Nanobody substitutions against a YgiT-type zinc finger protein

The binder covers a surface built from strands, a helical stretch and a loop on its target, a bacterial YgiT-type zinc finger domain-containing protein. The strands offer exposed backbone and several hydrophobic side chains, while the helical part mixes acidic and nonpolar residues.

Target sequence: MKCHNCGGSFEQITTDLPFKTGPHSIIIIKELPVLQCGNCSEFLLEDAVMEKVDAIIAGTGKTVEVEILRYAA

Starting nanobody (VHH): QVQLVESGGGMVQPGGSLRLSCAASGFTFSDFTMSWVRRAPGKGPEWVSTINDDGDSTSYADSVKGRFTISRDNAKNTLYLQMNSLKPEDTALYYCTARHLERRGGIIYYYNYWGQGTQVTVSS

Predicted starting complex, target first:
């Protein structure tokens, strides 16, 4: 798959990414599978991964300020 | 202020058709991935269909493939769901949802908005 931003190749990696979910909330999802461009470092999240990310975030409480969760847990 | 307002629900006999609309305001509609999610009585939410920001990629739950068509009109800030060949199991409250990710300084800003839903009832 080619990066639409710079024409480089995407590679599948895992990484930890912080998601700002509200003015007082941040969720760090560990070991998140992403496609990263080897040239410009742009990340893509495939649809199936985003469905699980949506479910993980929905499962957190509204009062949580910071939470660290594993993608595979 | 962000608003998603669904309309077009109602009662219909099995085999009938309905067209749902979702009018969006208070955000840049064309940046958002849009979905329909439904909740049947006594059940949790069930994903129905998703359309990407420019409308060229769509996906559907197996239970609705071939019967439902998602579309969007970015000039009118409106999402649609054409529902054909309706069955009693399609009875549910149908929600319009919007999701966008914005990357800034190594942080992903997650935006997720929901409407209040429109009721679809399929019965004899």
């Amino acid at each position: 798959m080619k990066c639409h931003n710079c024409g480089g190749s995407f590679e599948q990696i895992t990484t930890d990414l912080p998601f700002k979910t509200g003015p007082h909330s941040i969720i760090i999802i560990k070991e998140l599978p992403v496609l990263q461009c080897g040239n410009c470092s742009e990340f893509l999240l495939e649809d199936a991964v985003m469905e699980k990310v949506d479910a993980i975030i929905a499962g957190t409480g509204k009062t949580v300020e910071v939470e660290i969760l594993r993608y595979a847990a | 202020q962000v608003q998603l307002v669904e309309s077009g629900g109602g009662m219909v006999q099995p085999g009938g058709s309905l067209r749902l609309s979702c009018a969006a305001s208070g955000f840049t509609f064309s940046d958002f991935t849009m979905s329909w999610v439904r909740r049947a009585p006594g059940k949790g939410p069930e994903w129905v269909s998703t359309i990407n920001d420019d409308g060229d990629s769509t996906s559907y739950a197996d239970s609705v493939k071939g019967r439902f068509t998602i579309s969007r009109d970015n000039a009118k800030n409106t999402l649609y769901l054409q529902m054909n060949s309706l069955k009693p199991e399609d009875t549910a409250l149908y929600y319009c949802t919007a999701r966008h990710l914005e990357r800034r300084g190594g942080i992903i800003y997650y935006y997720n908005y929901w409407g209040q839903g429109t009721q679809v009832t399929v019965s004899s």

Every structure and effect described here is a computed prediction, plausible but untested by experiment. Numbering runs sequentially along each chain and follows no antibody scheme.

The starting binder uses its third binding loop, CDR3. Its I108 and Y110 form backbone hydrogen bonds with the target strand carrying P18 and K20, and its R99 reaches M50 and D54 on the target helix. Each mutant is made from, and compared with, the best design so far, called the template.

Mutant 1. Does I107->L make the binder–target association less stable?

Prediction: No, association becomes more stable. In CDR3, isoleucine rests against target K20 alone, whereas leucine also reaches target P18. Its different branching probably fits the strand better in this setting. This mutant becomes the template.

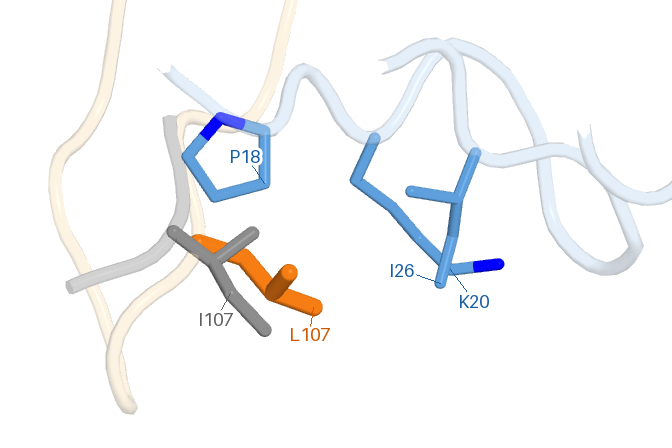
I107->L beside target P18, K20 and I26, with the old side chain gray, the new one orange and target residues blue. In every panel, a dashed line is a polar contact in that particular model; the text goes by what most predictions agree on, which may be fewer bonds.

Mutant 2. Is S57->Y + G106->Y likely to hurt the interaction?

Prediction: No, it should help. In CDR2, serine has no lasting contact, but tyrosine lies against target D47 and A48 and hydrogen-bonds to E51. Binder N52 gains a hydrogen bond to target D47, while binder T50 loses one to target E51. CDR3 position 106 only grazes target P18 either way, so the helix contacts are the likelier cause, though neither substitution is tested alone. Both are carried forward.

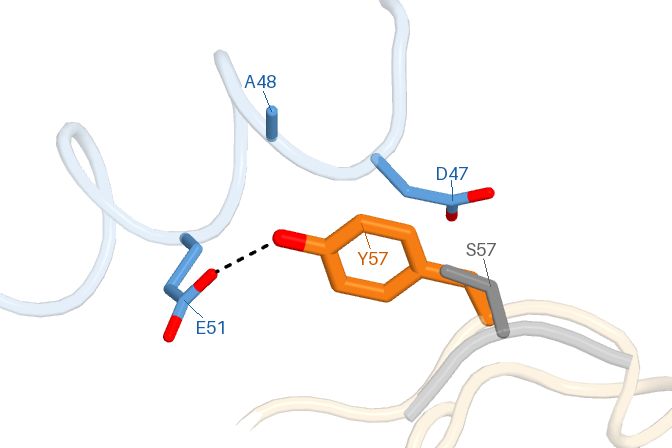
S57->Y near target D47, A48 and E51, with the old binder overlaid on the new pose.

Mutant 3. What does S59->N + R99->I + L101->M do to complex formation?

Prediction: Complex formation is strongly disfavoured, and no reliable bound arrangement emerges. In the template, binder S59 hydrogen-bonds to target E51, binder R99 forms a salt bridge with target D54, and binder L101 touches target F19 and M50. Isoleucine cannot make that salt bridge, which may contribute. The template stays.

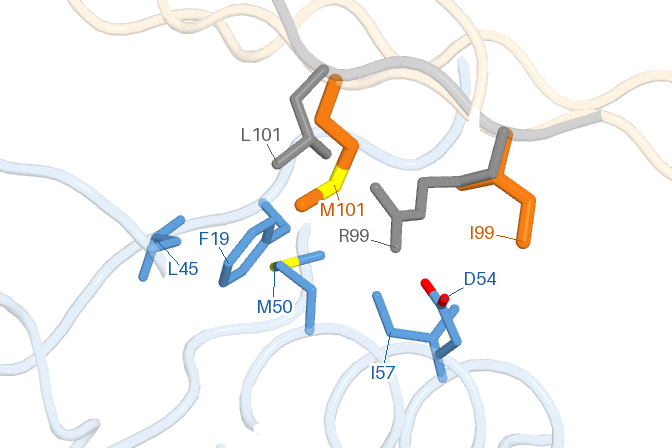
R99->I + L101->M overlaid on the earlier pose, near target F19, L45, M50, D54 and I57.

Mutant 4. Assume L101->I + I108->M is introduced. Is binding predicted to drop?

Prediction: No, it is expected to stay about level. Binder position 101 still touches target F19 and M50. Methionine at 108 keeps the backbone hydrogen bonds and the packing against target L17, F19 and F43, and adds P18. These hydrophobic exchanges seem tolerated here, but neither is kept.

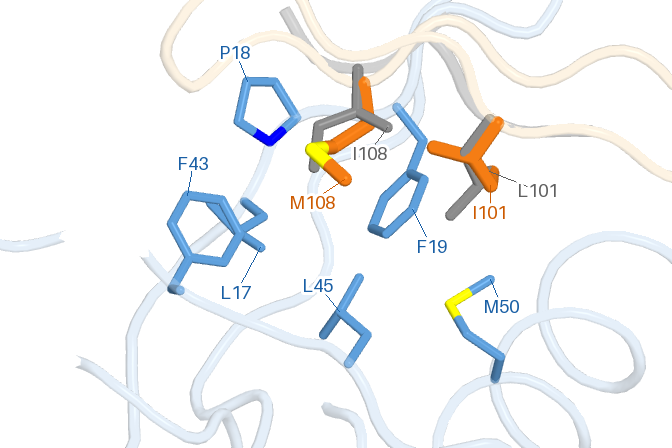
L101->I + I108->M among target L17, P18, F19, F43, L45 and M50.

Mutant 5. Does N52->D + R99->N make the association less stable?

Prediction: Yes, much less stable, and the binder cannot be placed with confidence. Aspartate would put a negative charge beside target D47, the hydrogen-bond partner of binder N52. Asparagine at 99 lacks the charge to pair with target D54. Either could explain the loss, and neither is kept.

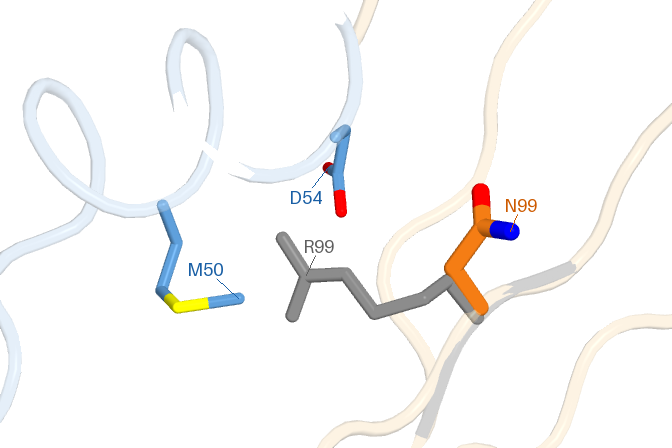
R99->N overlaid on the earlier pose, near target M50 and D54.

Mutant 6. Is D56->L + S59->K + I108->L likely to hurt the interaction?

Prediction: Yes, it likely does. Leucine at 56 removes a negative charge near target D47, lysine at 59 turns a hydrogen bond with target E51 into a salt bridge, and leucine at 108 keeps the strand contacts. However, binder N52 loses target D47 and binder Y57 loses target A48, which may outweigh the better charge pairing. The template is unchanged.

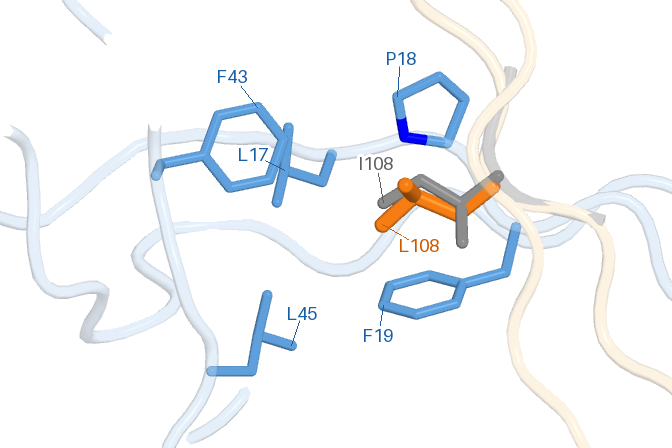
I108->L among target L17, P18, F19, F43 and L45.

Mutant 7. How does Y57->R + R103->L + Y106->G affect complex formation?

Prediction: Complex formation is disfavoured. Arginine at 57 trades tyrosine's helix contacts for a salt bridge with target D47, which binder N52 no longer holds. In CDR3, leucine at 103 still touches target F43 but gives up a salt bridge with target E42, and position 106 remains marginal. Either loss may matter, and the template stays.

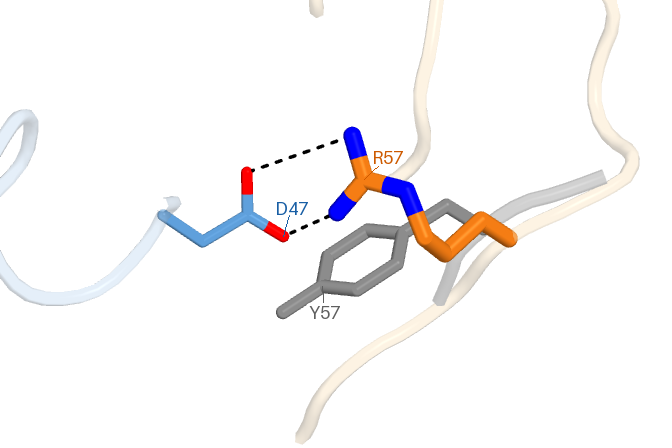
Y57->R beside target D47, with the old binder overlaid on the new pose.

Mutant 8. Suppose Y57->R + L107->I is introduced. Is binding predicted to drop?

Prediction: Yes, it is expected to drop sharply. Arginine again pairs with target D47, while the contacts of binder Y57 and N52 disappear. Isoleucine at 107 also loses target P18. A salt bridge here seems a poor replacement for tyrosine's packing and hydrogen bond. Neither substitution is kept.

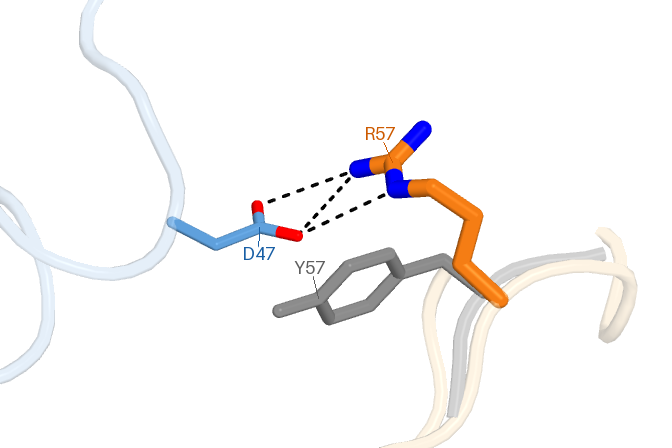
Y57->R and target D47, with the old binder superimposed on the new pose.

Mutant 9. Does Y57->K + L101->M make the association less stable?

Prediction: Yes, far less stable. Lysine finds no steady partner, and binder N52 again loses target D47. Methionine at 101 keeps target F19 and M50 and adds L45, so the missing tyrosine is the more plausible cause. The template stays.

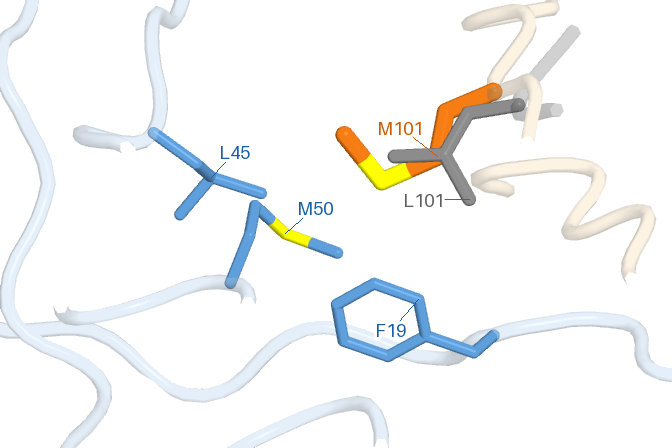
L101->M beside target F19, L45 and M50.

Mutant 10. Is L101->I + R103->F + Y109->D likely to hurt the interaction?

Prediction: No, it should help. Phenylalanine at 103 gives up the salt bridge with target E42 but covers L45 as well as F43, and an aromatic ring plausibly suits this hydrophobic patch. Isoleucine at 101 keeps target M50 but loses F19, and aspartate at 109 only brushes target K20, where tyrosine had rested. The credit cannot be divided, and all three enter the template.

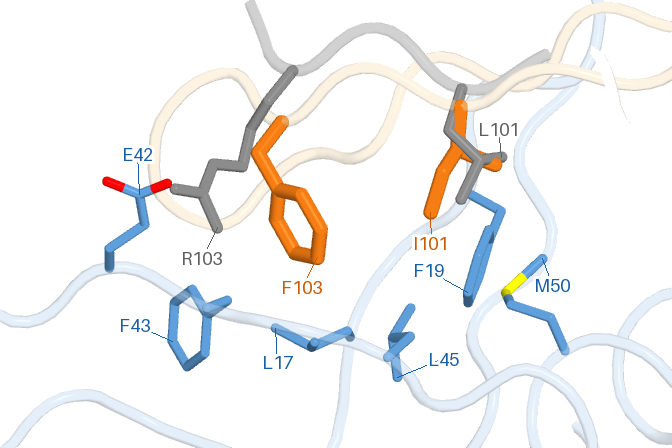
L101->I + R103->F among target L17, F19, E42, F43, L45 and M50.

Mutant 11. What does R99->V + L107->D do to complex formation?

Prediction: Complex formation is strongly disfavoured, with no dependable placement of the binder. Valine cannot reproduce arginine's salt bridge with target D54, and aspartate brings a charge where leucine lay against target P18 and K20. Both may contribute, and neither is kept.

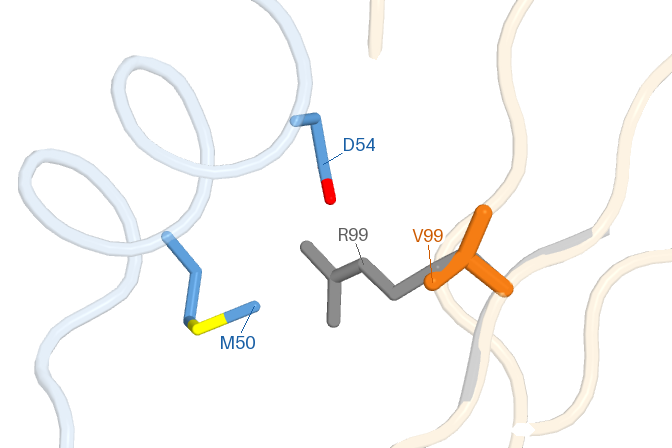
R99->V overlaid on the earlier pose, near target M50 and D54.

Mutant 12. Assume F103->I + L107->I is introduced. Is binding predicted to drop?

Prediction: No, it is expected to stay about level. Position 103 keeps target F43 but loses L45, and position 107 now only skims target P18 and K20. Binder I108 picks up target L45, perhaps compensating, so leucine's advantage at 107 may depend on its neighbours. The template is unchanged.

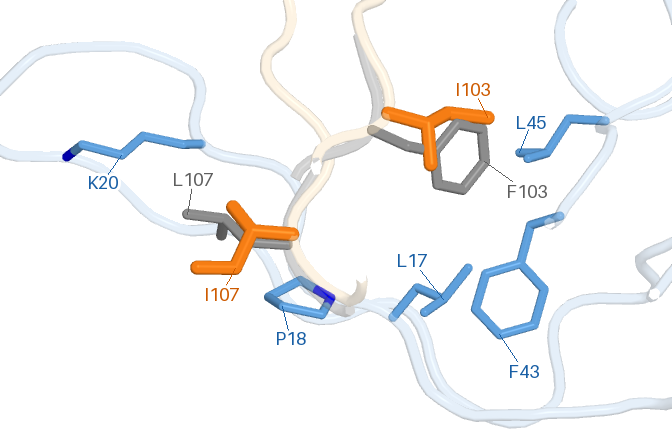
F103->I + L107->I near target L17, P18, K20, F43 and L45.

Mutant 13. Does Y57->E + Y110->F make the association less stable?

Prediction: Yes, much less stable, and no convincing complex is modelled. Glutamate would face the acidic target residues D47 and E51, while phenylalanine lacks the hydroxyl that lets binder Y110 hydrogen-bond to target D54. Either could be responsible, and the template stays.

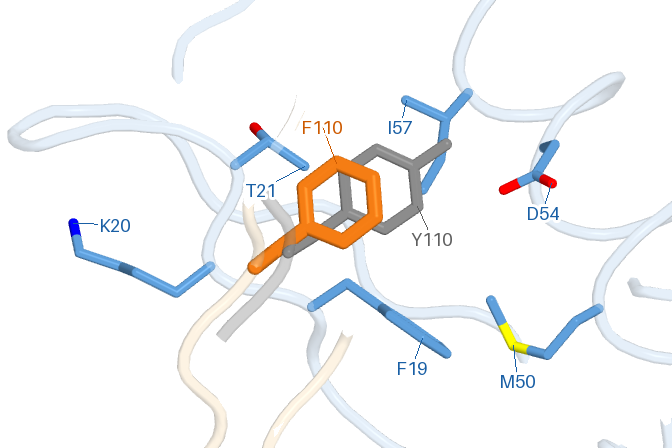
Y110->F overlaid on the earlier pose, near target F19, K20, T21, M50, D54 and I57.

Mutant 14. Is Y57->I + I101->Y + F103->L likely to hurt the interaction?

Prediction: Yes, it likely does. Tyrosine at 101 keeps target M50 and adds packing and a hydrogen bond to the backbone at L45, which leucine at 103 no longer touches. Isoleucine at binder position 57 scarcely reaches target D47, and binder W47 and N52 lose their helix contacts. The losses apparently outweigh the gain, and nothing is kept.

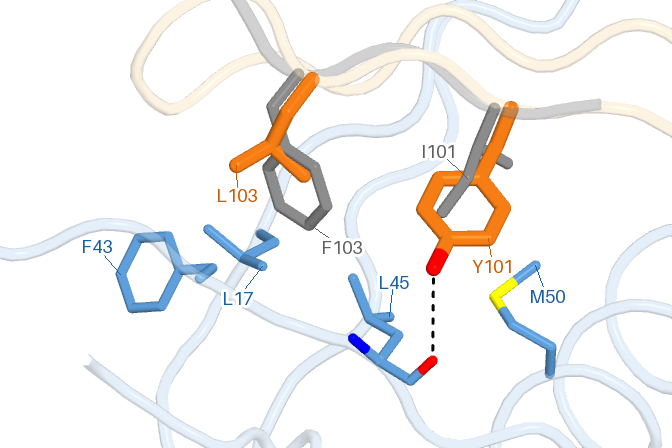
I101->Y + F103->L near target L17, F43, L45 and M50.

Mutant 15. How does N52->R + Y106->N + I108->Y affect complex formation?

Prediction: Complex formation is strongly disfavoured. Arginine at 52 replaces a hydrogen bond to target D47 with a salt bridge, and tyrosine at 108 preserves the strand contacts. But binder Y106, which in this template lies against target L17 and F43, gives way to an asparagine that only grazes P18. Binder Y57 and F103 also lose target A48 and L45, respectively. Reduced packing is a likely cause, and the template stays.

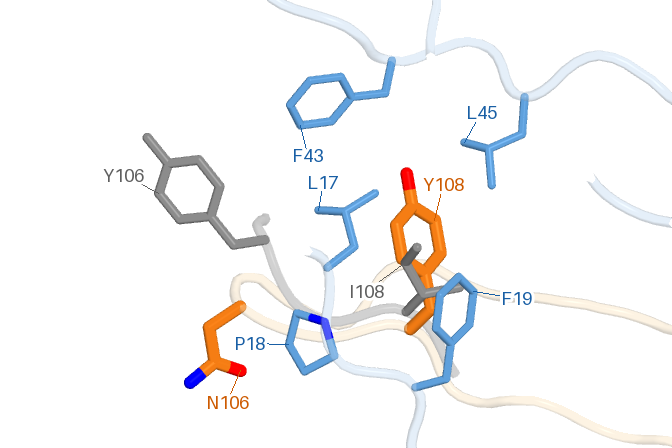
Y106->N + I108->Y among target L17, P18, F19, F43 and L45.

Mutant 16. Suppose Y106->F + I108->M is introduced. Is binding predicted to drop?

Prediction: Yes, it is expected to drop. Methionine preserves the contacts at 108, but phenylalanine leaves target L17 and F43 and only brushes P18. Methionine's tolerance in mutant 4 points tentatively to position 106, although the contacts do not explain why the hydroxyl would matter. Neither is kept.

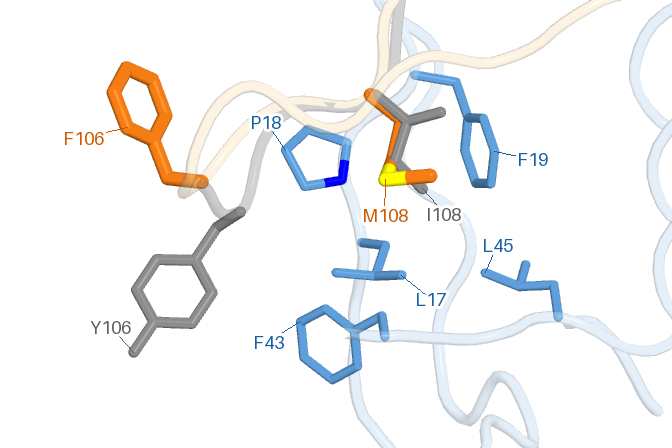
Y106->F + I108->M among target L17, P18, F19, F43 and L45.

Mutant 17. Does Y110->I make the association less stable?

Prediction: Yes, far less stable, with no trustworthy bound structure. Binder Y110 rests against target F19, T21 and I57, pairs with the backbone of K20 and hydrogen-bonds to D54. This lone substitution suggests that a shorter, branched side chain cannot span strand and helix as tyrosine does. The template stays.

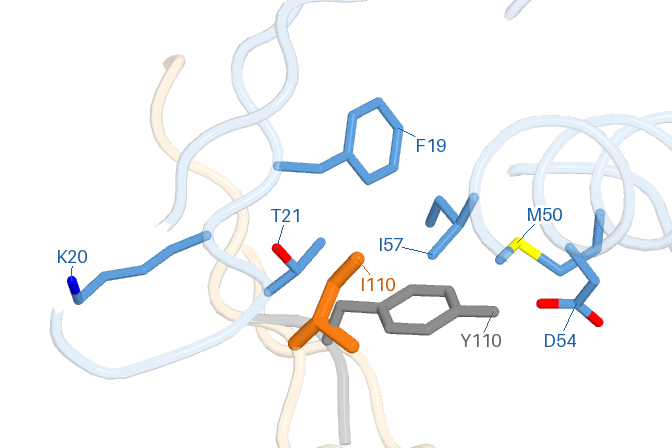
Y110->I overlaid on the earlier pose, near target F19, K20, T21, M50, D54 and I57.

The best design overall is mutant 10, predicted to be far better than the start and with a confidently modelled interface. It carries S57->Y + L101->I + R103->F + G106->Y + I107->L + Y109->D.

Final sequence: QVQLVESGGGMVQPGGSLRLSCAASGFTFSDFTMSWVRRAPGKGPEWVSTINDDGDYTSYADSVKGRFTISRDNAKNTLYLQMNSLKPEDTALYYCTARHIEFRGYLIDYYNYWGQGTQVTVSS

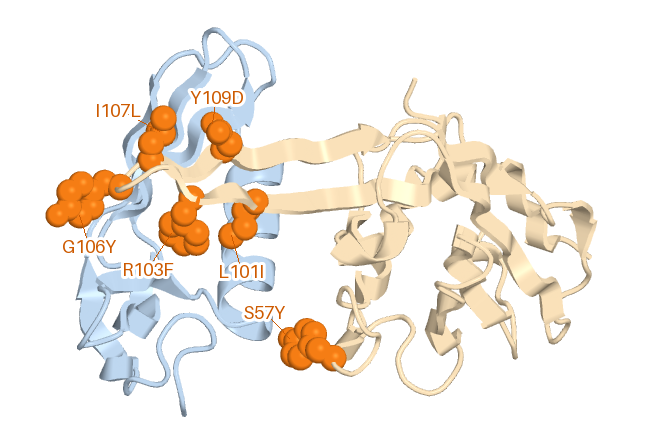
The final complex, with the target pale blue, the binder pale orange and side chains that differ from the start as orange spheres.

Against this target, the predictions favour a binder that holds strand and helix together. In CDR3, that means tyrosine at 110 spanning both, arginine at 99 pairing with target D54, and a hydrophobic residue at 108 whose backbone bonds to the strand. Around them, the favoured design has aliphatic side chains at 101 and 107 and aromatic rings at 103 and 106, the rings covering target L17, F43 and L45. In CDR2, neutral hydrogen-bonding N52, Y57 and S59 suit target D47 and E51.

The predictions argue against replacing binder Y110, R99 or Y57, though only Y110 is replaced in isolation. They also discourage adding positive charge to CDR2 simply because the helix is acidic: every mutant that does so loses existing contacts and fares worse, even when a salt bridge forms.